Student: How does a binder grip a site crowded with acidic side chains, with only a few greasy ones among them? My target is a Bro-N domain-containing protein from Bacteroidota, and the binder is a 68-residue helical minibinder.

Target: MFIHYLTGRKLSTPKQSRVWFTAKQIATPALKKVIRQNRNKLEMEIAGILLTIADGKEVEEVKFCVGDVQDWLNKKGFRNHDTTAIRRILQNVWNLKPAANSNSYNQYKIGLDGTIYENTQKGRYFNMSMKAIEKINDS

Starting binder: SLQRRINLILQIINLQIRVINSKMKIKMYRADKDPKKAKENAEKIDMYQRIIMRAKQQIASLIIQLMQ

The predicted pose of the binder on its target:
Amino acid sequence: MFIHYLTGRKLSTPKQSRVWFTAKQIATPALKKVIRQNRNKLEMEIAGILLTIADGKEVEEVKFCVGDVQDWLNKKGFRNHDTTAIRRILQNVWNLKPAANSNSYNQYKIGLDGTIYENTQKGRYFNMSMKAIEKINDS
Amino acid sequence: SLQRRINLILQIINLQIRVINSKMKIKMYRADKDPKKAKENAEKIDMYQRIIMRAKQQIASLIIQLMQ
């Protein structure tokens, strides 16, 4: 991804090295657009995975932690994510609140053939109804 | 690759099974006339109808991918 060539630190006084100063100046609006586009892609990837789980397990709600989301994204080959970005989507964009305390929940794992496995896990899980997941996917 | 095509075919088969099982669930809930469960059963029927619709769309998409 082209993001890595845009990450140079600003060392600037006027007349710094042409390579770093020029690229940073030109790339700032493009970098902001790429960051927004990557967030939109990440949001829709998470919503799509949640819908796949809800449909496959025929459940009206899905419980999960940030670590589960990371595992799903990694298994799918979507590597452009981190816990801060995922948590921001869940809490700030979707306005979800995690459980107040660490409790047991039904954790899902997705196999390479699309099979959905269940496991008992403990954590401060998020809970999302199938209807809420559908609304995001239909947006 | 052969592995990619096999995985696509398995996903299609799993979705076809989901459609069949969901239709059976709808039939089961329609047969349940317990008035205490009427709202819950209607919501379940609606859910399985949406699952069937999405599964059929996914099957069509996967068949297109398999043909490419």
């Amino acid at each position: 991804m082209f993001i890595h060539y845009l990450t140079g630190r600003k060392l600037s006084t006027p007349k710094q090295s042409r390579v770093w100063f020029t690229a940073k100046q030109i790339a700032t609006p493009a970098l902001k657009k790429v960051i927004r586009q990557n967030r939109n892609k990440l949001e829709m990837e998470i919503a799509g995975i949640l819908l796949t789980i809800a449909d496959g397990k025929e459940v009206e709600e899905v419980k999960f932690c940030v670590g589960d989301v990371q595992d799903w994204l990694n298994k799918k080959g979507f590597r452009n994510h981190d816990t801060t970005a995922i948590r921001r989507i869940l809490q700030n964009v979707w306005n979800l609140k995690p459980a107040a305390n660490s409790n047991s929940y039904n954790q899902y794992k997705i196999g390479l053939d699309g099979t959905i496995y269940e496991n008992t896990q403990k954590g401060r899980y998020f809970n999302m109804s199938m209807k809420a997941i559908e609304k995001i996917n239909d947006s | 690759s052969l592995q990619r095509r096999i995985n696509l075919i398995l996903q299609i088969i799993n979705l076809q099974i989901r459609v069949i099982n969901s239709k059976m669930k709808i039939k089961m809930y329609r047969a349940d006339k317990d008035p205490k469960k009427a709202k819950e059963n209607a919501e379940k029927i609606d859910m399985y109808q949406r699952i069937i619709m999405r599964a059929k769309q996914q099957i069509a998409s996967l068949i297109i991918q398999l043909m490419q």

Tutor: Carboxylates are costly to take out of water without polar partners. Here the binder's first helix sets Gln11 against target Asp113 and Arg18 against Asp55. Its second helix faces target Leu51, Asp55, Glu58, Glu60, Met130 and Glu134. All structures and outcomes here are computed, and none is measured.

Student: Is the binder improved by Arg18Tyr/Ile51Val?

Tutor: It appears not; predicted binding worsens sharply. Binder Arg18 and Ile51 both rest against target Asp55, and the variant finds no reliable placement. Lost charge or lost bulk could be responsible.

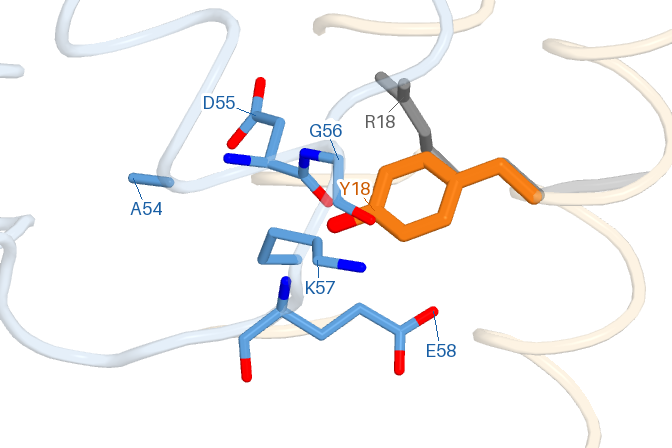
Arg18Tyr overlaid on the parent pose near target Asp55 and Glu58, with the old side chain gray, the new one orange and target residues blue. The close-ups each come from a single predicted structure, whose polar contacts are dashed; the text counts only contacts that most of the models share.

Student: What should I expect from Arg18Asp?

Tutor: Much weaker predicted binding, with no dependable pose. A carboxylate replaces the positive group beside target Asp55, so repulsion is plausible.

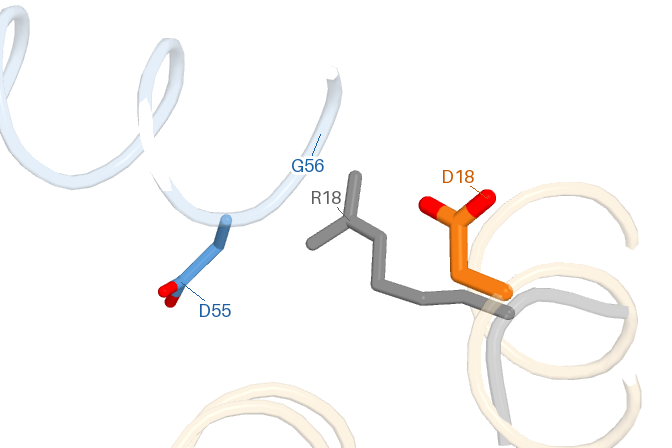
Arg18Asp overlaid on the parent pose near target Asp55 and Gly56.

Student: Is Leu62Asp a stronger binder?

Tutor: No, it is predicted to bind about as well. Neither residue keeps contact with the target from this spot on the second helix, which may explain why an acid is tolerated. The parent sequence stays.

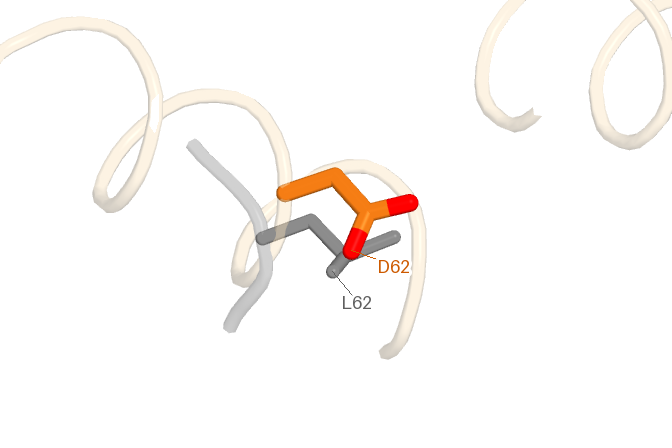
Leu62Asp, with no target residue close enough to draw.

Student: Does Arg54Glu improve it?

Tutor: It appears not; modelled binding falls steeply. Binder Arg54 lies against target Leu51 and forms salt bridges with Asp55 and Glu134. Glutamate would put another negative charge between those acids, and the model cannot place the variant with confidence.

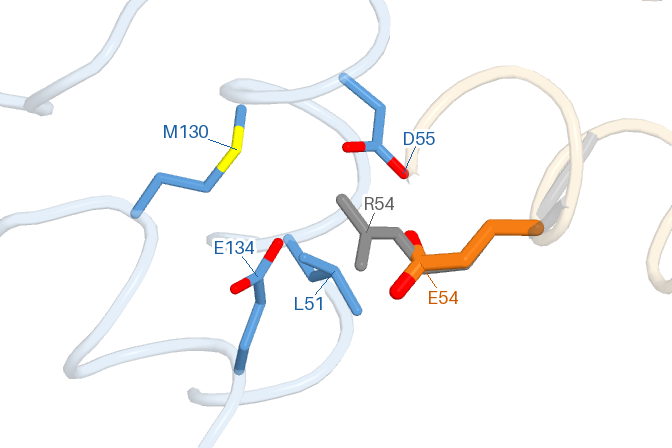
Arg54Glu overlaid on the parent pose near target Leu51, Asp55 and Glu134.

Student: What is the expected effect of Met47Glu/Tyr48Arg?

Tutor: It should greatly diminish binding. On the second helix, Met47 touches target Met130, while Tyr48 leans on Glu58 and hydrogen-bonds to it. The variant's position becomes uncertain. Either the added acid or the missing ring might be to blame.

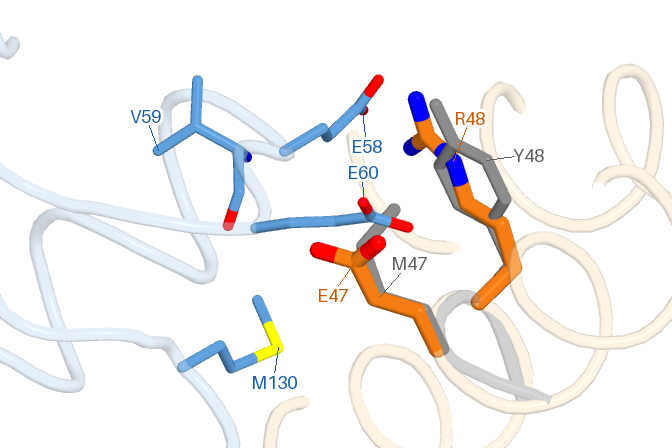
Met47Glu/Tyr48Arg overlaid on the parent pose near target Glu58, Glu60 and Met130.

Student: Does Arg50Phe bind more strongly?

Tutor: No, it is predicted to be far weaker, with no clear docking position. Binder Arg50 packs against target Glu134 and pairs with its charge. A phenyl ring offers bulk but cannot make that salt bridge.

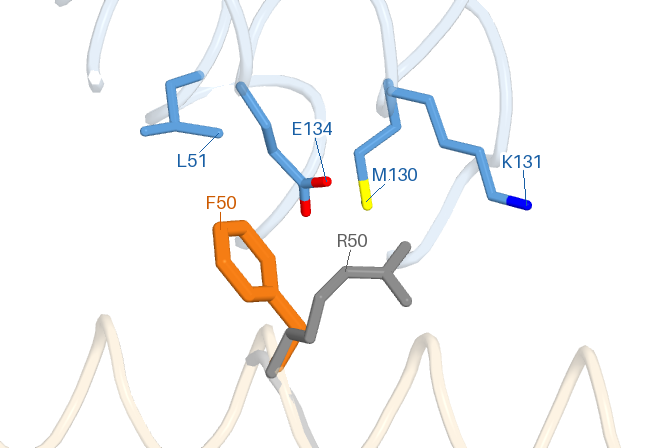
Arg50Phe overlaid on the parent pose near target Met130, Lys131 and Glu134.

Student: Is it improved by Lys44Arg/Arg50Leu?

Tutor: It appears not; predicted binding is much worse and the pose unreliable. Binder Lys44 pairs with target Glu60, which arginine could in principle also do. Leucine cannot pair with Glu134, so I suspect position 50, though the mutations are not separated.

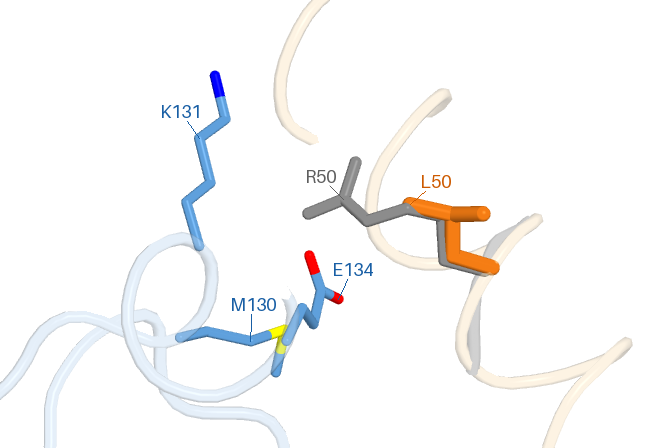
Arg50Leu overlaid on the parent pose near target Met130, Lys131 and Glu134.

Student: What should Gln11Met do?

Tutor: It is expected to have little effect. Binder Gln11 rests on Asp113 in a target loop, while methionine makes no lasting contact. That touch seems to contribute little here, and the parent sequence is unchanged.

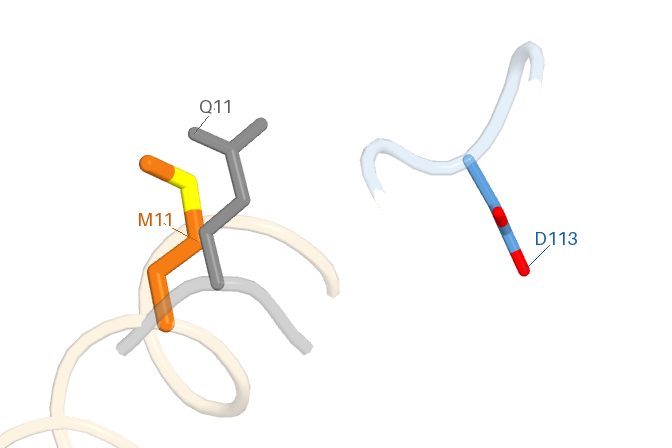
Gln11Met near target Asp113.

Student: Is Arg54Tyr a stronger binder?

Tutor: No, far weaker by prediction, and without a trustworthy pose. Tyrosine is large and can donate a hydrogen bond, but it lacks the charge that pairs with target Asp55 and Glu134. Simply avoiding repulsion appears insufficient.

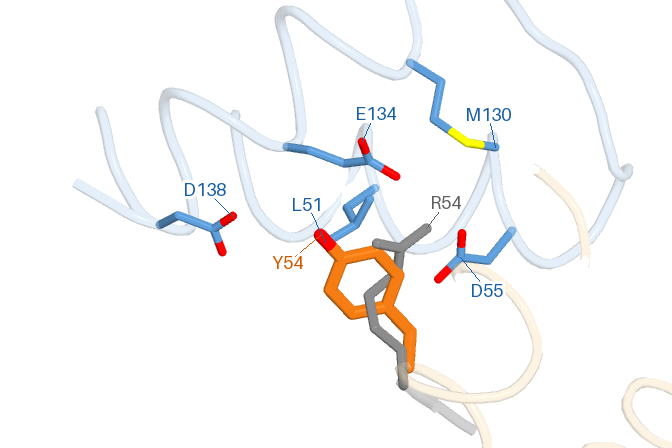
Arg54Tyr overlaid on the parent pose near target Leu51, Asp55 and Glu134.

Student: Does Arg18Ala improve it?

Tutor: It appears not; computed binding drops sharply and the placement becomes doubtful. Alanine adds no negative charge, so repulsion cannot be the whole story at position 18. Arginine's reach to target Asp55 and its positive charge probably matter, even without a modelled salt bridge.

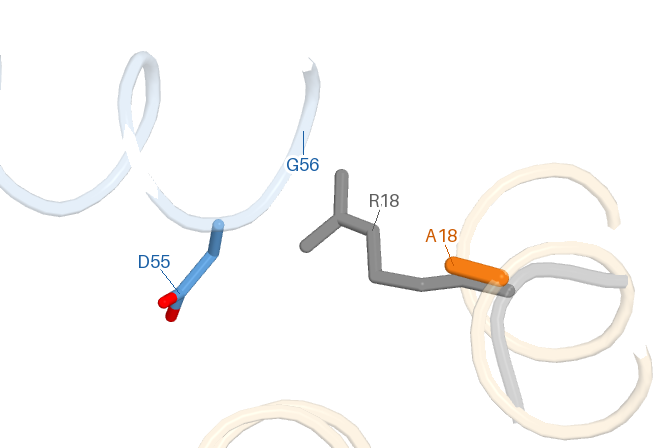
Arg18Ala overlaid on the parent pose near target Asp55 and Gly56.

Student: What is expected of Asn7Leu?

Tutor: It should enhance binding. Asn7, early in the first helix, only grazes target Leu112, whereas leucine settles against Asp113. A nonpolar side chain may cover this loop more snugly. This becomes the parent sequence.

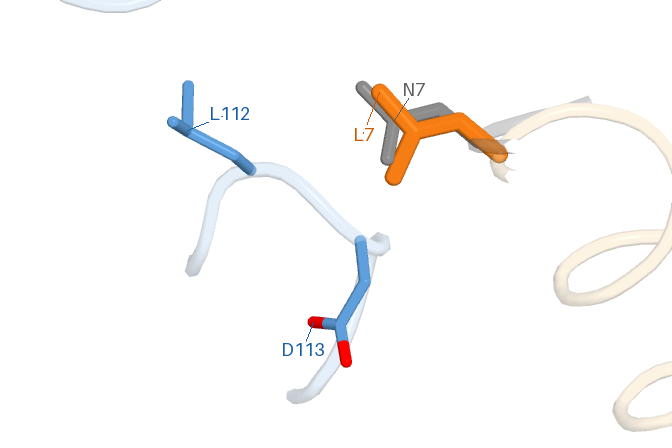
Asn7Leu near target Leu112 and Asp113.

Student: Is Met47Gln/Ala55Leu stronger?

Tutor: No, it is predicted to be much weaker, with an uncertain pose. Binder Met47 now lies against target Glu60 and Met130, and binder Ala55 has no stable contact. Glutamine may fit that pocket poorly, or leucine may crowd its neighbours; this round cannot distinguish them.

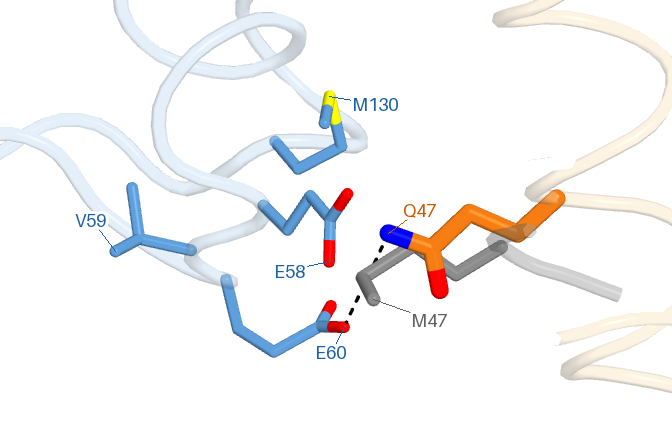
Met47Gln near target Glu58, Glu60 and Met130.

Student: Is the binder improved by Ile17Lys/Asp46Ser?

Tutor: It appears so in the model, and both mutations enter the parent sequence. Neither position, one on each helix, holds a target contact before or after, so direct contacts don't explain it. Elsewhere, binder Gln11 gains a hydrogen bond to the backbone of target Leu112. The more positive net charge may suit this acidic site, but neither mutation can be credited alone.

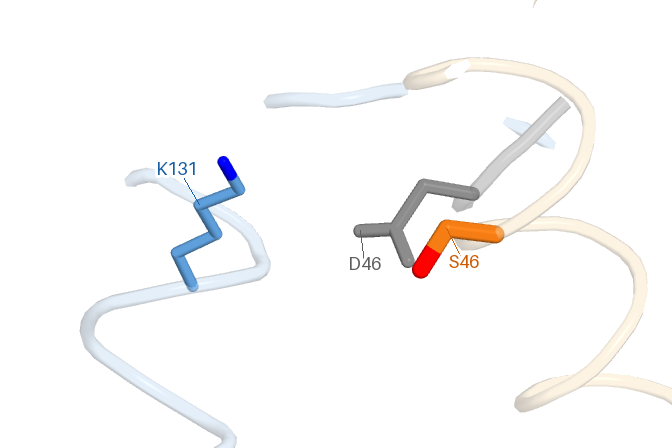
Asp46Ser near target Lys131.

Student: What should I expect from Arg54Asn?

Tutor: Greatly diminished binding is predicted, again with no convincing placement. Asparagine is polar but short and neutral. Taken with glutamate and tyrosine, it suggests that spanning target Asp55 and Glu134 takes a long, positively charged side chain.

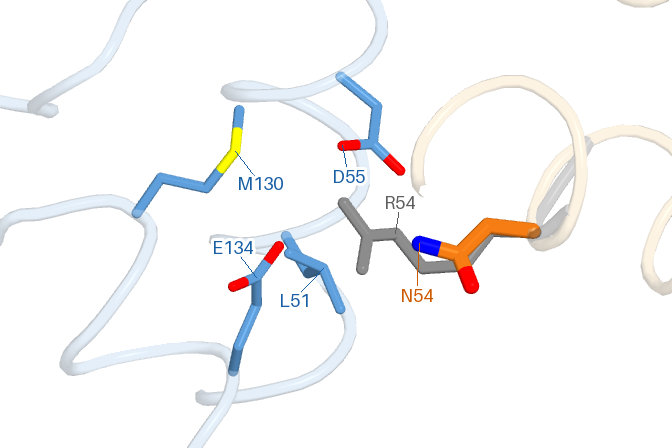
Arg54Asn overlaid on the parent pose near target Leu51, Asp55 and Glu134.

Student: Is Met47Arg a stronger binder?

Tutor: Yes, it is predicted to be stronger, and it becomes the parent sequence. Where methionine only packs against target Glu60 and Met130, arginine keeps the Met130 contact, lies along Glu58, forms a salt bridge with Glu60 and hydrogen-bonds to the backbone of Ala54 and Val59. Binder Lys44 gives up its own bridge to Glu60. Arginine's carbon chain seems to stand in for methionine while its tip satisfies the polar groups nearby.

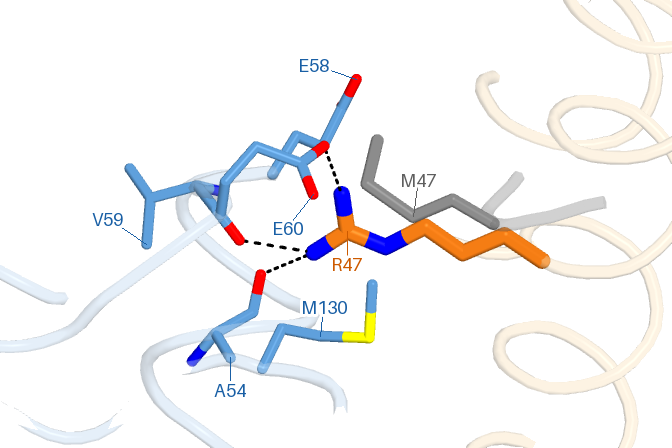
Met47Arg near target Ala54, Glu58, Val59, Glu60 and Met130.

Student: Does Lys25Asn/Arg47Lys improve it?

Tutor: It appears not; predicted binding worsens greatly. On the first helix, Asn25 loses the salt bridge that Lys25 makes with target Glu58. Lys47 still pairs with Glu60, but loses arginine's backbone hydrogen bonds and packing. Charge alone therefore doesn't reproduce arginine's contacts, although either mutation could drive the decline.

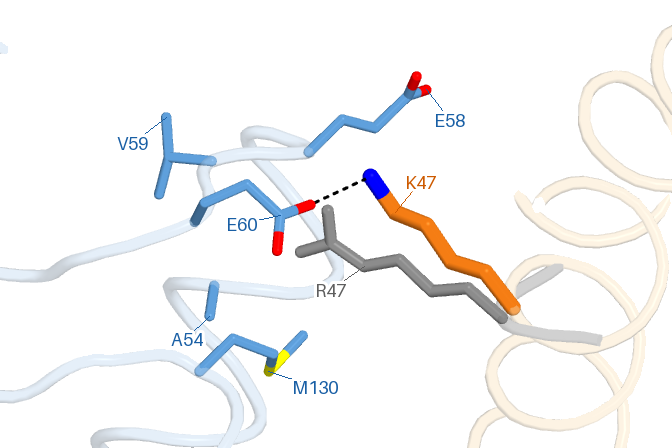
Arg47Lys near target Ala54, Glu58, Val59, Glu60 and Met130.

Student: What is the expected effect of Arg50Met?

Tutor: It should diminish binding. The salt bridge to target Glu134 disappears, and methionine finds no lasting contact in its place. The loss is milder than with phenylalanine, though the parent sequence differs, and both point to a need for charge here.

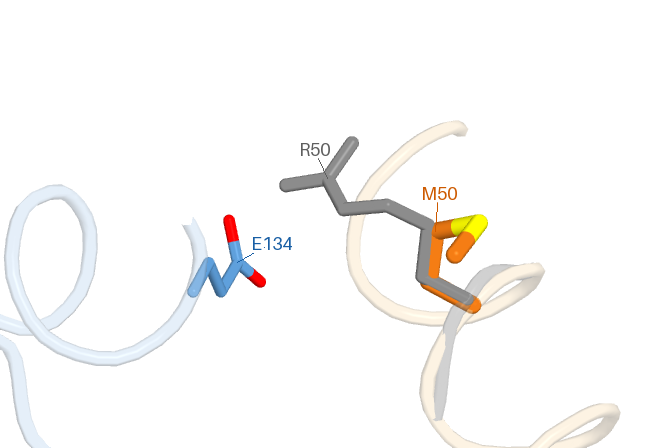
Arg50Met near target Glu134.

Student: Which design comes out best overall?

Tutor: The one carrying Asn7Leu/Ile17Lys/Asp46Ser/Met47Arg. It is predicted to bind far better than the starting design, with a confidently modelled interface.

Its sequence: SLQRRILLILQIINLQKRVINSKMKIKMYRADKDPKKAKENAEKISRYQRIIMRAKQQIASLIIQLMQ

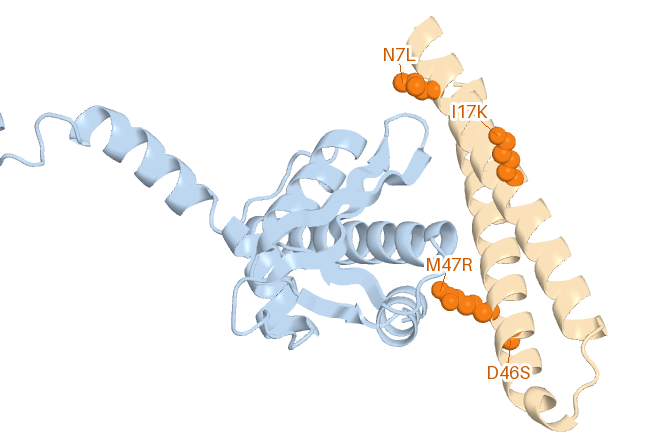
The final complex, with the target pale blue, the binder pale orange and side chains that differ from the start as orange spheres.

Student: So what does this target want from a binder?

Tutor: The predictions favor arginines that reach its acids: binder Arg54 between Asp55 and Glu134, Arg50 at Glu134, Arg18 against Asp55, and Arg47 joining Glu60 to the nearby target backbone while packing on Met130.

Around them, binder Asn21, Lys25 and Tyr48 give target Glu58 polar partners, and Ile51 rests on Asp55, though none is varied alone. At the target's Leu112 and Asp113 loop, the predictions favor leucine at binder position 7, with Leu10 packing alongside and Gln11 and Asn14 hydrogen-bonding to the backbone.

They argue against acidic or neutral replacements at binder positions 18, 50 and 54, whether small or bulky, and against assuming that lysine can do arginine's job at 47.